Mutating a minibinder against a DUF2124 protein

The starting design was an 89-residue minibinder that lay against its target, a DUF2124 domain-containing protein from Methanosarcinales, using its N-terminal loop and its first and third helices. All the structures and binding changes we will look at came from computation rather than experiment.

Target sequence: MEVLKTSEGIGGQLTGFRELVKNSNSITFIGSPGFCTPFAELFAFVIRESGKEMAFIPSLKYENAKSLISTEDGIQLGDKTDPSADTVVLLGGLAMPKMGIDPADINEIITKLQQNSENKMIIGICFQSIFQEQEWDSYIDFDYIIDSDLTNSTIKL

Starting design: DDDFDFLFGDDDSDSKKKLKGALKLFDDFMRLLLSFMKDPDEDKANGMKKFAKKFEKMEEKFDDDRFLKQLFRVMMEWFEGIIDEFGLN

Folding the sequences together gives this model.
């Protein structure tokens, strides 16, 4: 494991993400529908003009995959689509214990998504090291993880 | 530095100030949200409701900046999803 870059906050995550996927032609995000959809929309937004095909899969529901499309109101979910992609992005909400998702089932979806791709990449994007804390990095062969530590301090003056 | 230049239109240094403020607001909201998810309590829930009101005002104020508009919409969508998930209406 090698730390490639340290940066601050969501801005740093967005910058790091753009660099990692600059050569990707298609990207499918997988995340929880309540916590991760807006996050996927934000990450899709910063690469929206690159000509990449983008899709979102809610949790384990491959059949419910929808495109991420650019509108005048920003990136939004579009129609159902084939989510095959060379780059798969896992969003940290998947690994929350309450979701009850087995990372082995995510691996099956990743394999299906990338089965026809020659340039496969798996990226995790999370807060508070949730993928590592839940040991998802032992089951999923992440190429990169963009992790943000949002530690707070309460200061009495 | 120039880490966020890809988010700006040309010739708009005023947008850089707005962007830095919006990103800080997002980071502050995220810190509170993650703290709430780890250890929920009423003060944290009230704090998140105050952020939601800020998001609405900021979205109206910066409705001509495509990235800021997207950012505040995303924060509101995320907040509303968490509120529904935890029954905080």
């Amino acid at each position: 494991m090698e730390v490639l870059k340290t940066s601050e906050g969501i801005g740093g995550q967005l910058t790091g993400f753009r660099e990692l996927v600059k050569n990707s032609n298609s990207i499918t995000f997988i995340g929880s529908p309540g916590f991760c959809t807006p996050f996927a929309e934000l990450f899709a937004f910063v690469i929206r003009e690159s000509g990449k095909e983008m899709a979102f899969i809610p949790s384990l529901k491959y059949e419910n995959a929808k495109s991420l499309i650019s509108t005048e109101d920003g990136i939004q979910l579009g129609d159902k689509t084939d989510p095959s992609a060379d780059t798969v992005v896992l969003l940290g909400g998947l690994a929350m214990p309450k979701m009850g998702i087995d990372p082995a089932d995510i691996n099956e979806i990743i394999t299906k998504l990338q089965q026809n791709s020659e340039n496969k990449m798996i990226i995790g994007i999370c807060f508070q090291s949730i993928f590592q804390e839940q040991e998802w990095d032992s089951y999923i062969d992440f190429d990169y993880i963009i992790d943000s530590d949002l530690t707070n301090s309460t200061i009495k003056l | 530095d120039d880490d966020f230049d890809f988010l700006f239109g040309d010739d708009d240094s005023d947008s850089k100030k707005k962007l830095k403020g919006a990103l800080k607001l997002f980071d502050d909201f995220m810190r509170l949200l993650l703290s709430f998810m780890k250890d929920p309590d009423e003060d944290k829930a009230n704090g998140m409701k105050k952020f939601a009101k800020k998001f609405e005002k900021m979205e109206e104020k910066f409705d001509d900046d495509r990235f800021l508009k997207q950012l505040f919409r995303v924060m509101m969508e995320w907040f509303e999803g968490i509120i529904d998930e935890f029954g905080l209406n």

The binder's loop rested on the target helix carrying G11, L14, T15 and R18. Helix 1 ran from the target's G9 and I10 across to F127 and L150, while helix 3 covered the target's F35, P38, F39, L42 and F45. Each variant was compared with the parent sequence, meaning the best design up to that point. Mutated positions always belong to the binder.

1. Let's begin with R to A at position 31 and V to P at position 74. Together they greatly helped predicted binding. A31 settled against the target's L150 and N152, which the arginine had only grazed, and P74 kept valine's contact with target P38 while adding L42. Compact side chains may suit both sites, though we cannot divide the credit. This variant became the parent sequence.

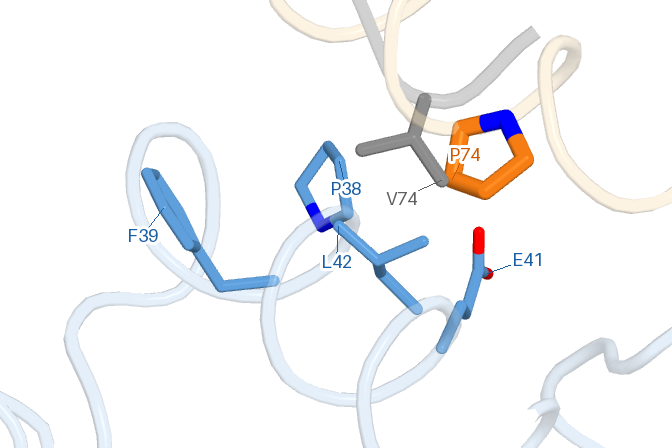
V to P at position 74, with the old side chain in gray, the new in orange, and target P38, F39, E41 and L42 in blue. Throughout, dashed lines are the polar contacts of just the one model drawn; the text follows the consensus of the predictions, so the two can differ.

2. For S to Q at position 35, the model expected binding to hold about level. The longer glutamine leaned on target N152, which serine had hardly reached, while binder D3 lost contacts with target K5 and T15. The parent sequence stayed.

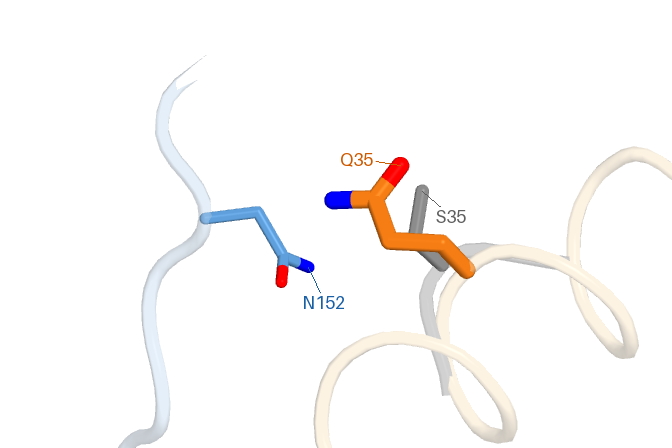
S to Q at position 35, with target N152.

3. The sequence containing D to W at position 27 and Q to H at position 70 was predicted to bind far more loosely and was dropped. D27 had hydrogen-bonded to the backbone of target I10, and Q70 to that of target E72. Ring side chains might fit these spots poorly, but the variant could not be placed reliably, so its contacts are unknown.

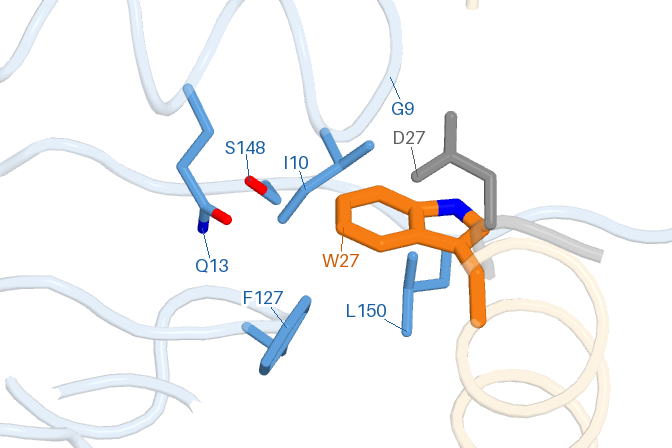
D to W at position 27, with target G9, I10, Q13, F127, S148 and L150.

4. With M to F at position 75, the computed change in binding was a decrease. Methionine had touched target L42, and phenylalanine reached P38 and F39 too. However, binder L23 and F26 lost their contacts with target G11 and I10, respectively, so the rigid ring may have disturbed the neighbouring packing. Methionine stayed.

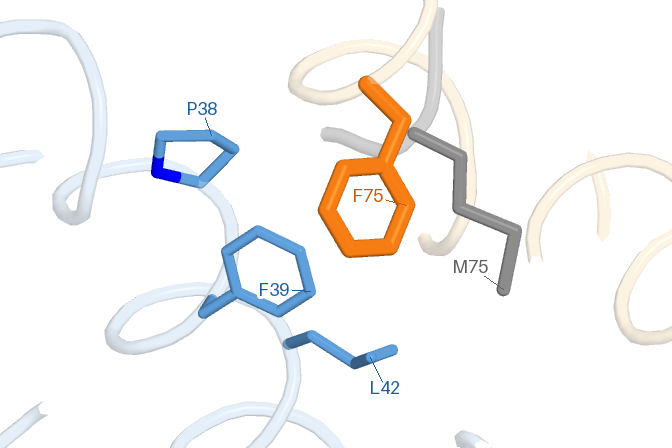
M to F at position 75, with target P38, F39 and L42.

5. Next came W to F at position 78, whose predicted binding was judged better than the parent's. Both rings lay against target P38 and F39, and binder R73 actually lost a salt bridge to target E41. The contacts do not explain the gain, though the smaller ring may fit this hydrophobic patch more comfortably. F78 was carried forward.

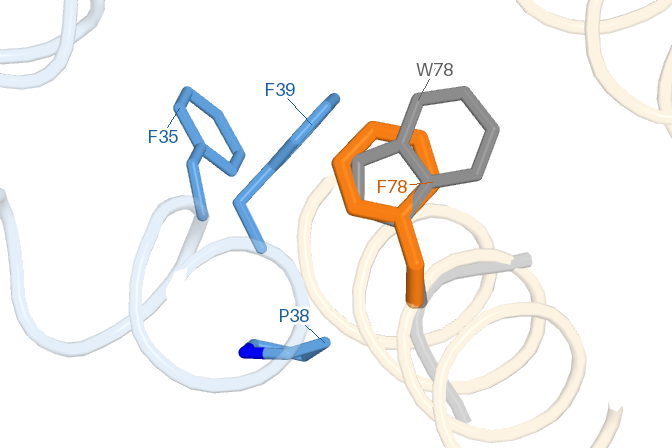
W to F at position 78, with target F35, P38 and F39.

6. Now consider D to W at position 3 and A to S at position 31. The pair hurt predicted binding and was not kept. W3 met target G11, whereas aspartate had sat near the similarly charged E49. S31 traded alanine's contact with target L150 for a hydrogen bond to the T151 backbone. That may have been a poor exchange, but neither mutation was tried alone.

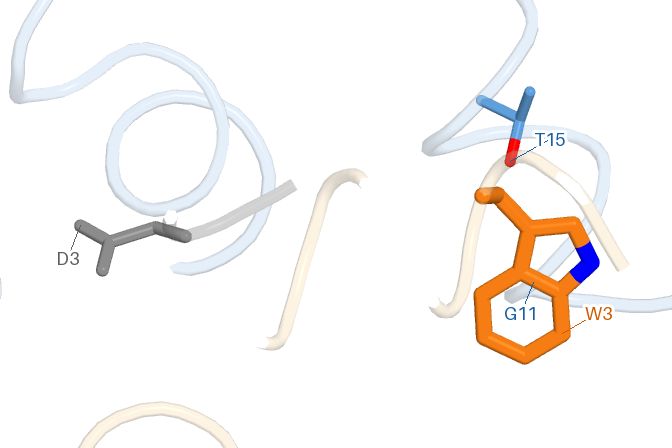
D to W at position 3, with target G11 and T15 and the old binder laid onto the new pose.

7. For R to M at position 66 and P to L at position 74, the model expected binding to fall sharply. Arginine had only brushed target E72, and methionine found no lasting partner. Proline had nestled among target P38, E41 and L42, but leucine kept only L42, and neighbouring binder M75 lost its contact there. Poorer seating of helix 3 seems a plausible cause, and the parent sequence stood.

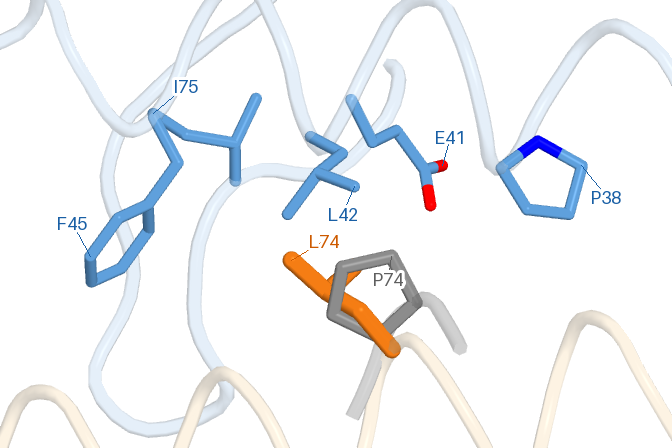
P to L at position 74, with target P38, E41, L42, F45 and I75.

8. The sequence containing M to L at position 30 was predicted to bind about as tightly as its parent. Both side chains rested on target F39, F127 and L150, a hydrophobic cluster that apparently accepted either shape. M30 remained.

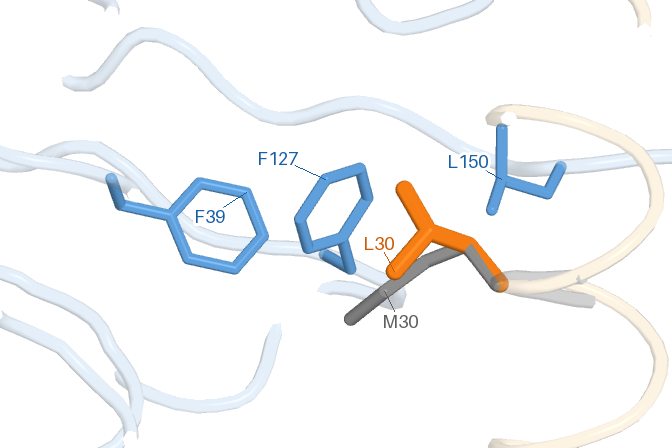
M to L at position 30, with target F39, F127 and L150.

9. With D to Q at position 3, G to K at position 9, F to E at position 67 and G to I at position 81, computed binding increased. Q3 removed a negative charge near target E49 and hydrogen-bonded to T15 and the G11 backbone. E67 exchanged packing on target F45 and R48 for a salt bridge with R48. I81 reached target G34, F35 and P38, where glycine had offered no side chain. Position 9 made no stable contact either way. Any of these could have contributed, and all four entered the parent sequence.

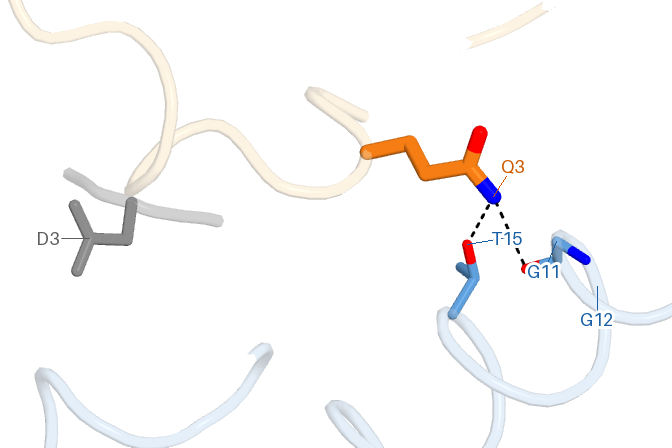
D to Q at position 3, with target G11, G12 and T15 and the old binder laid onto the new pose.

10. Next came F to I at position 4, L to S at position 23, F to Q at position 78 and I to F at position 82. Predicted binding was judged far worse. I4 lost target R18 and V46, and S23 largely let go of I10 and G11. Q78 hydrogen-bonded to the target's F35 backbone but put a polar group against P38 and F39, while F82 touched F35 as isoleucine had. Weaker hydrophobic packing was a likely cost, and none was kept.

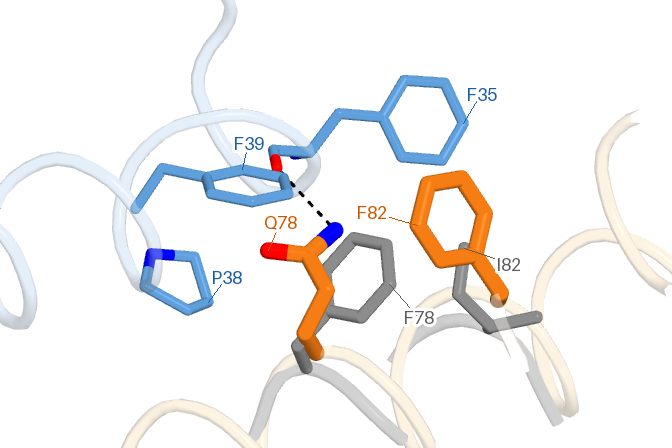
F to Q at position 78 and I to F at position 82, with target F35, P38 and F39.

11. Let's turn to F to N at position 4, D to Y at position 27, L to R at position 34 and I to V at position 81. They hurt predicted binding badly and were discarded. N4 gave up target L14, R18 and V46. Y27 gained hydrogen bonds to target D149 and T151 but lost the one to I10. R34 brought charge beside target L150 and lost F127, and the shorter V81 kept only G34. The new hydrogen bonds apparently could not offset these losses.

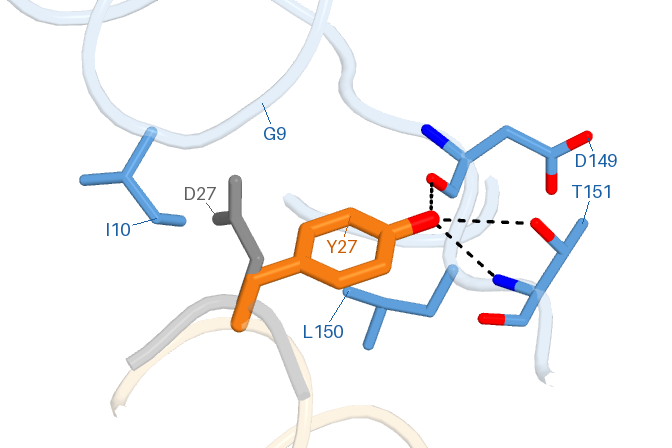
D to Y at position 27, with target G9, I10, D149, L150 and T151.

12. For D to L at position 5, F to R at position 26, A to L at position 31 and F to V at position 78, the model expected a steep fall in binding. No trustworthy arrangement emerged, so we have only the old contacts. D5 and A31 had been marginal, whereas F26 had covered target I10 and F39, and F78 had covered P38 and F39. Replacing those rings with a charge and a small side chain may have undone the hydrophobic core. The parent sequence stayed.

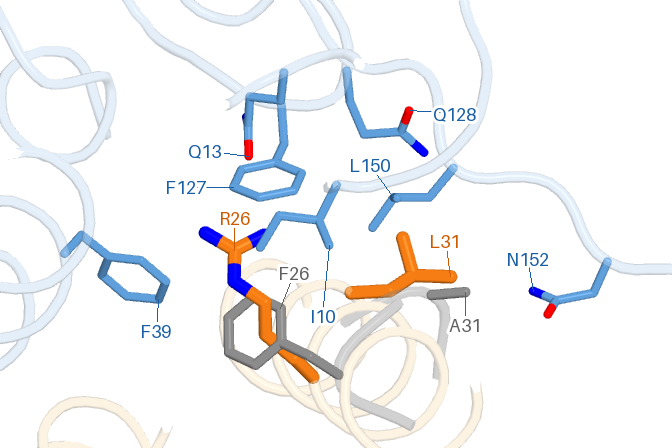
F to R at position 26 and A to L at position 31, with target I10, Q13, F39, F127, Q128, L150 and N152.

13. The sequence containing F to N at position 4 and L to F at position 34 had essentially unchanged predicted binding and was not adopted. F34 kept leucine's contacts with target F127, Q128 and L150. N4 replaced the ring's packing with a hydrogen bond from its own backbone to target R18. This suggests that N4 alone did not account for variant 11.

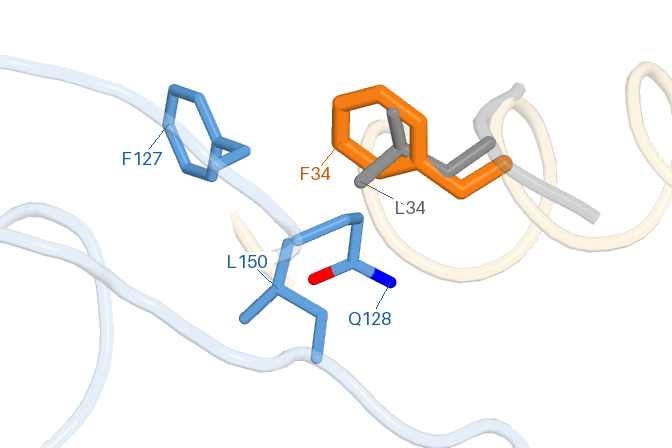
L to F at position 34, with target F127, Q128 and L150.

14. With E to I at position 77 and F to S at position 78, the computed change was a large decrease in binding. I77 removed a negative charge near target E41 but lost contact with P38. S78 still touched target P38 but no longer reached F39, probably leaving that patch poorly covered. Neither was kept.

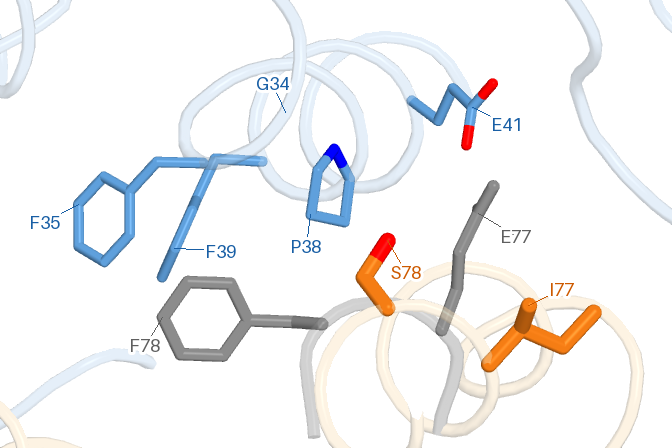
F to S at position 78 and E to I at position 77, with target G34, F35, P38, F39 and E41.

15. Next came D to N at position 2, Q to I at position 3, F to S at position 4 and E to D at position 77. Predicted binding was judged roughly equivalent. S4 left the interface, but I3 took over its contacts with target L14 and V46, perhaps compensating. Position 2 stayed peripheral, and D77 lost target P38 while remaining near E41. The parent sequence was retained.

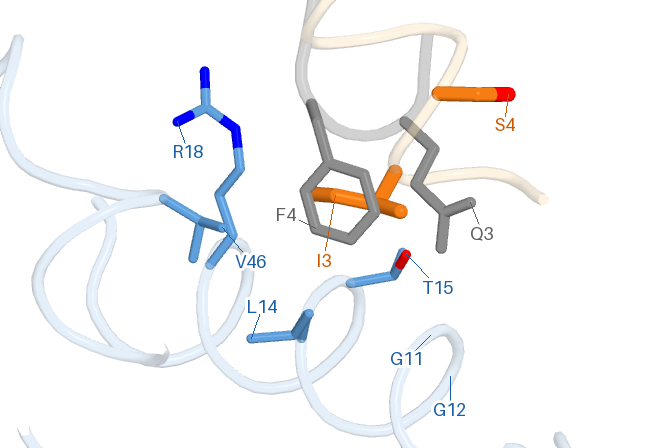
Q to I at position 3 and F to S at position 4, with target G11, G12, L14, T15, R18 and V46.

16. Consider F to M at position 4, A to G at position 31, F to D at position 78 and I to H at position 82. They greatly hurt predicted binding and were not kept. M4 lost phenylalanine's contacts, G31 remained marginal, and H82 still touched target F35. D78 lost target F39, the binder shifted, and its P74 and M75 came off target L42. A charge on this hydrophobic surface was a likely culprit, though it was not isolated.

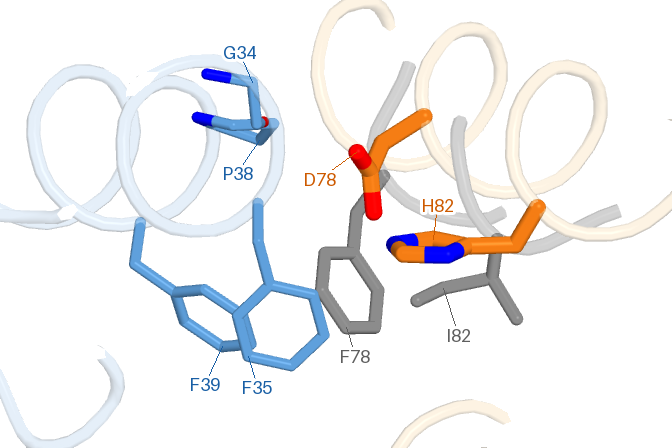
F to D at position 78 and I to H at position 82, with target G34, F35, P38 and F39.

The best design overall was variant 9, which carried Q3, K9, A31, E67, P74, F78 and I81. It had a confidently modelled interface and was predicted to bind far better than the starting design.

Final design: DDQFDFLFKDDDSDSKKKLKGALKLFDDFMALLLSFMKDPDEDKANGMKKFAKKFEKMEEKFDDDRELKQLFRPMMEFFEIIIDEFGLN

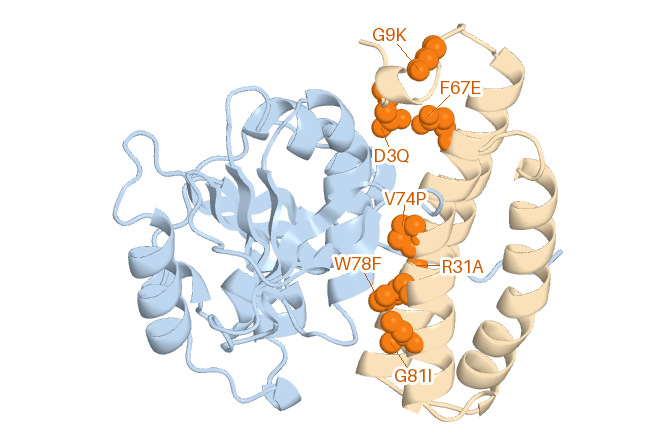
The final complex, with the target in pale blue, the binder in pale orange, and side chains that differ from the start as orange spheres.

So what did this target want? The predictions favored well-fitted hydrophobic cover over its F35, P38, F39 and L42, supplied by the binder's P74, M75, F78 and I81. Phenylalanine beat tryptophan at position 78, and every variant with a small or polar residue there fared far worse, although always alongside other mutations. On helix 1, the predictions favored keeping L23 and F26 against target I10, with methionine or leucine at position 30, leucine or phenylalanine at 34, and alanine at 31 near the target's F127 and L150.

Around that core, the favored design placed polar partners: binder Q3 at target T15, D27 and Q70 at the target backbone, and E67 and E85 opposite target R48 and K98. The N-terminal loop was more forgiving, especially at position 4. The predictions argued against extra bulk at position 75 and, less directly, at 27 and 74, and against putting charge on the hydrophobic patches or trading their packing for hydrogen bonds.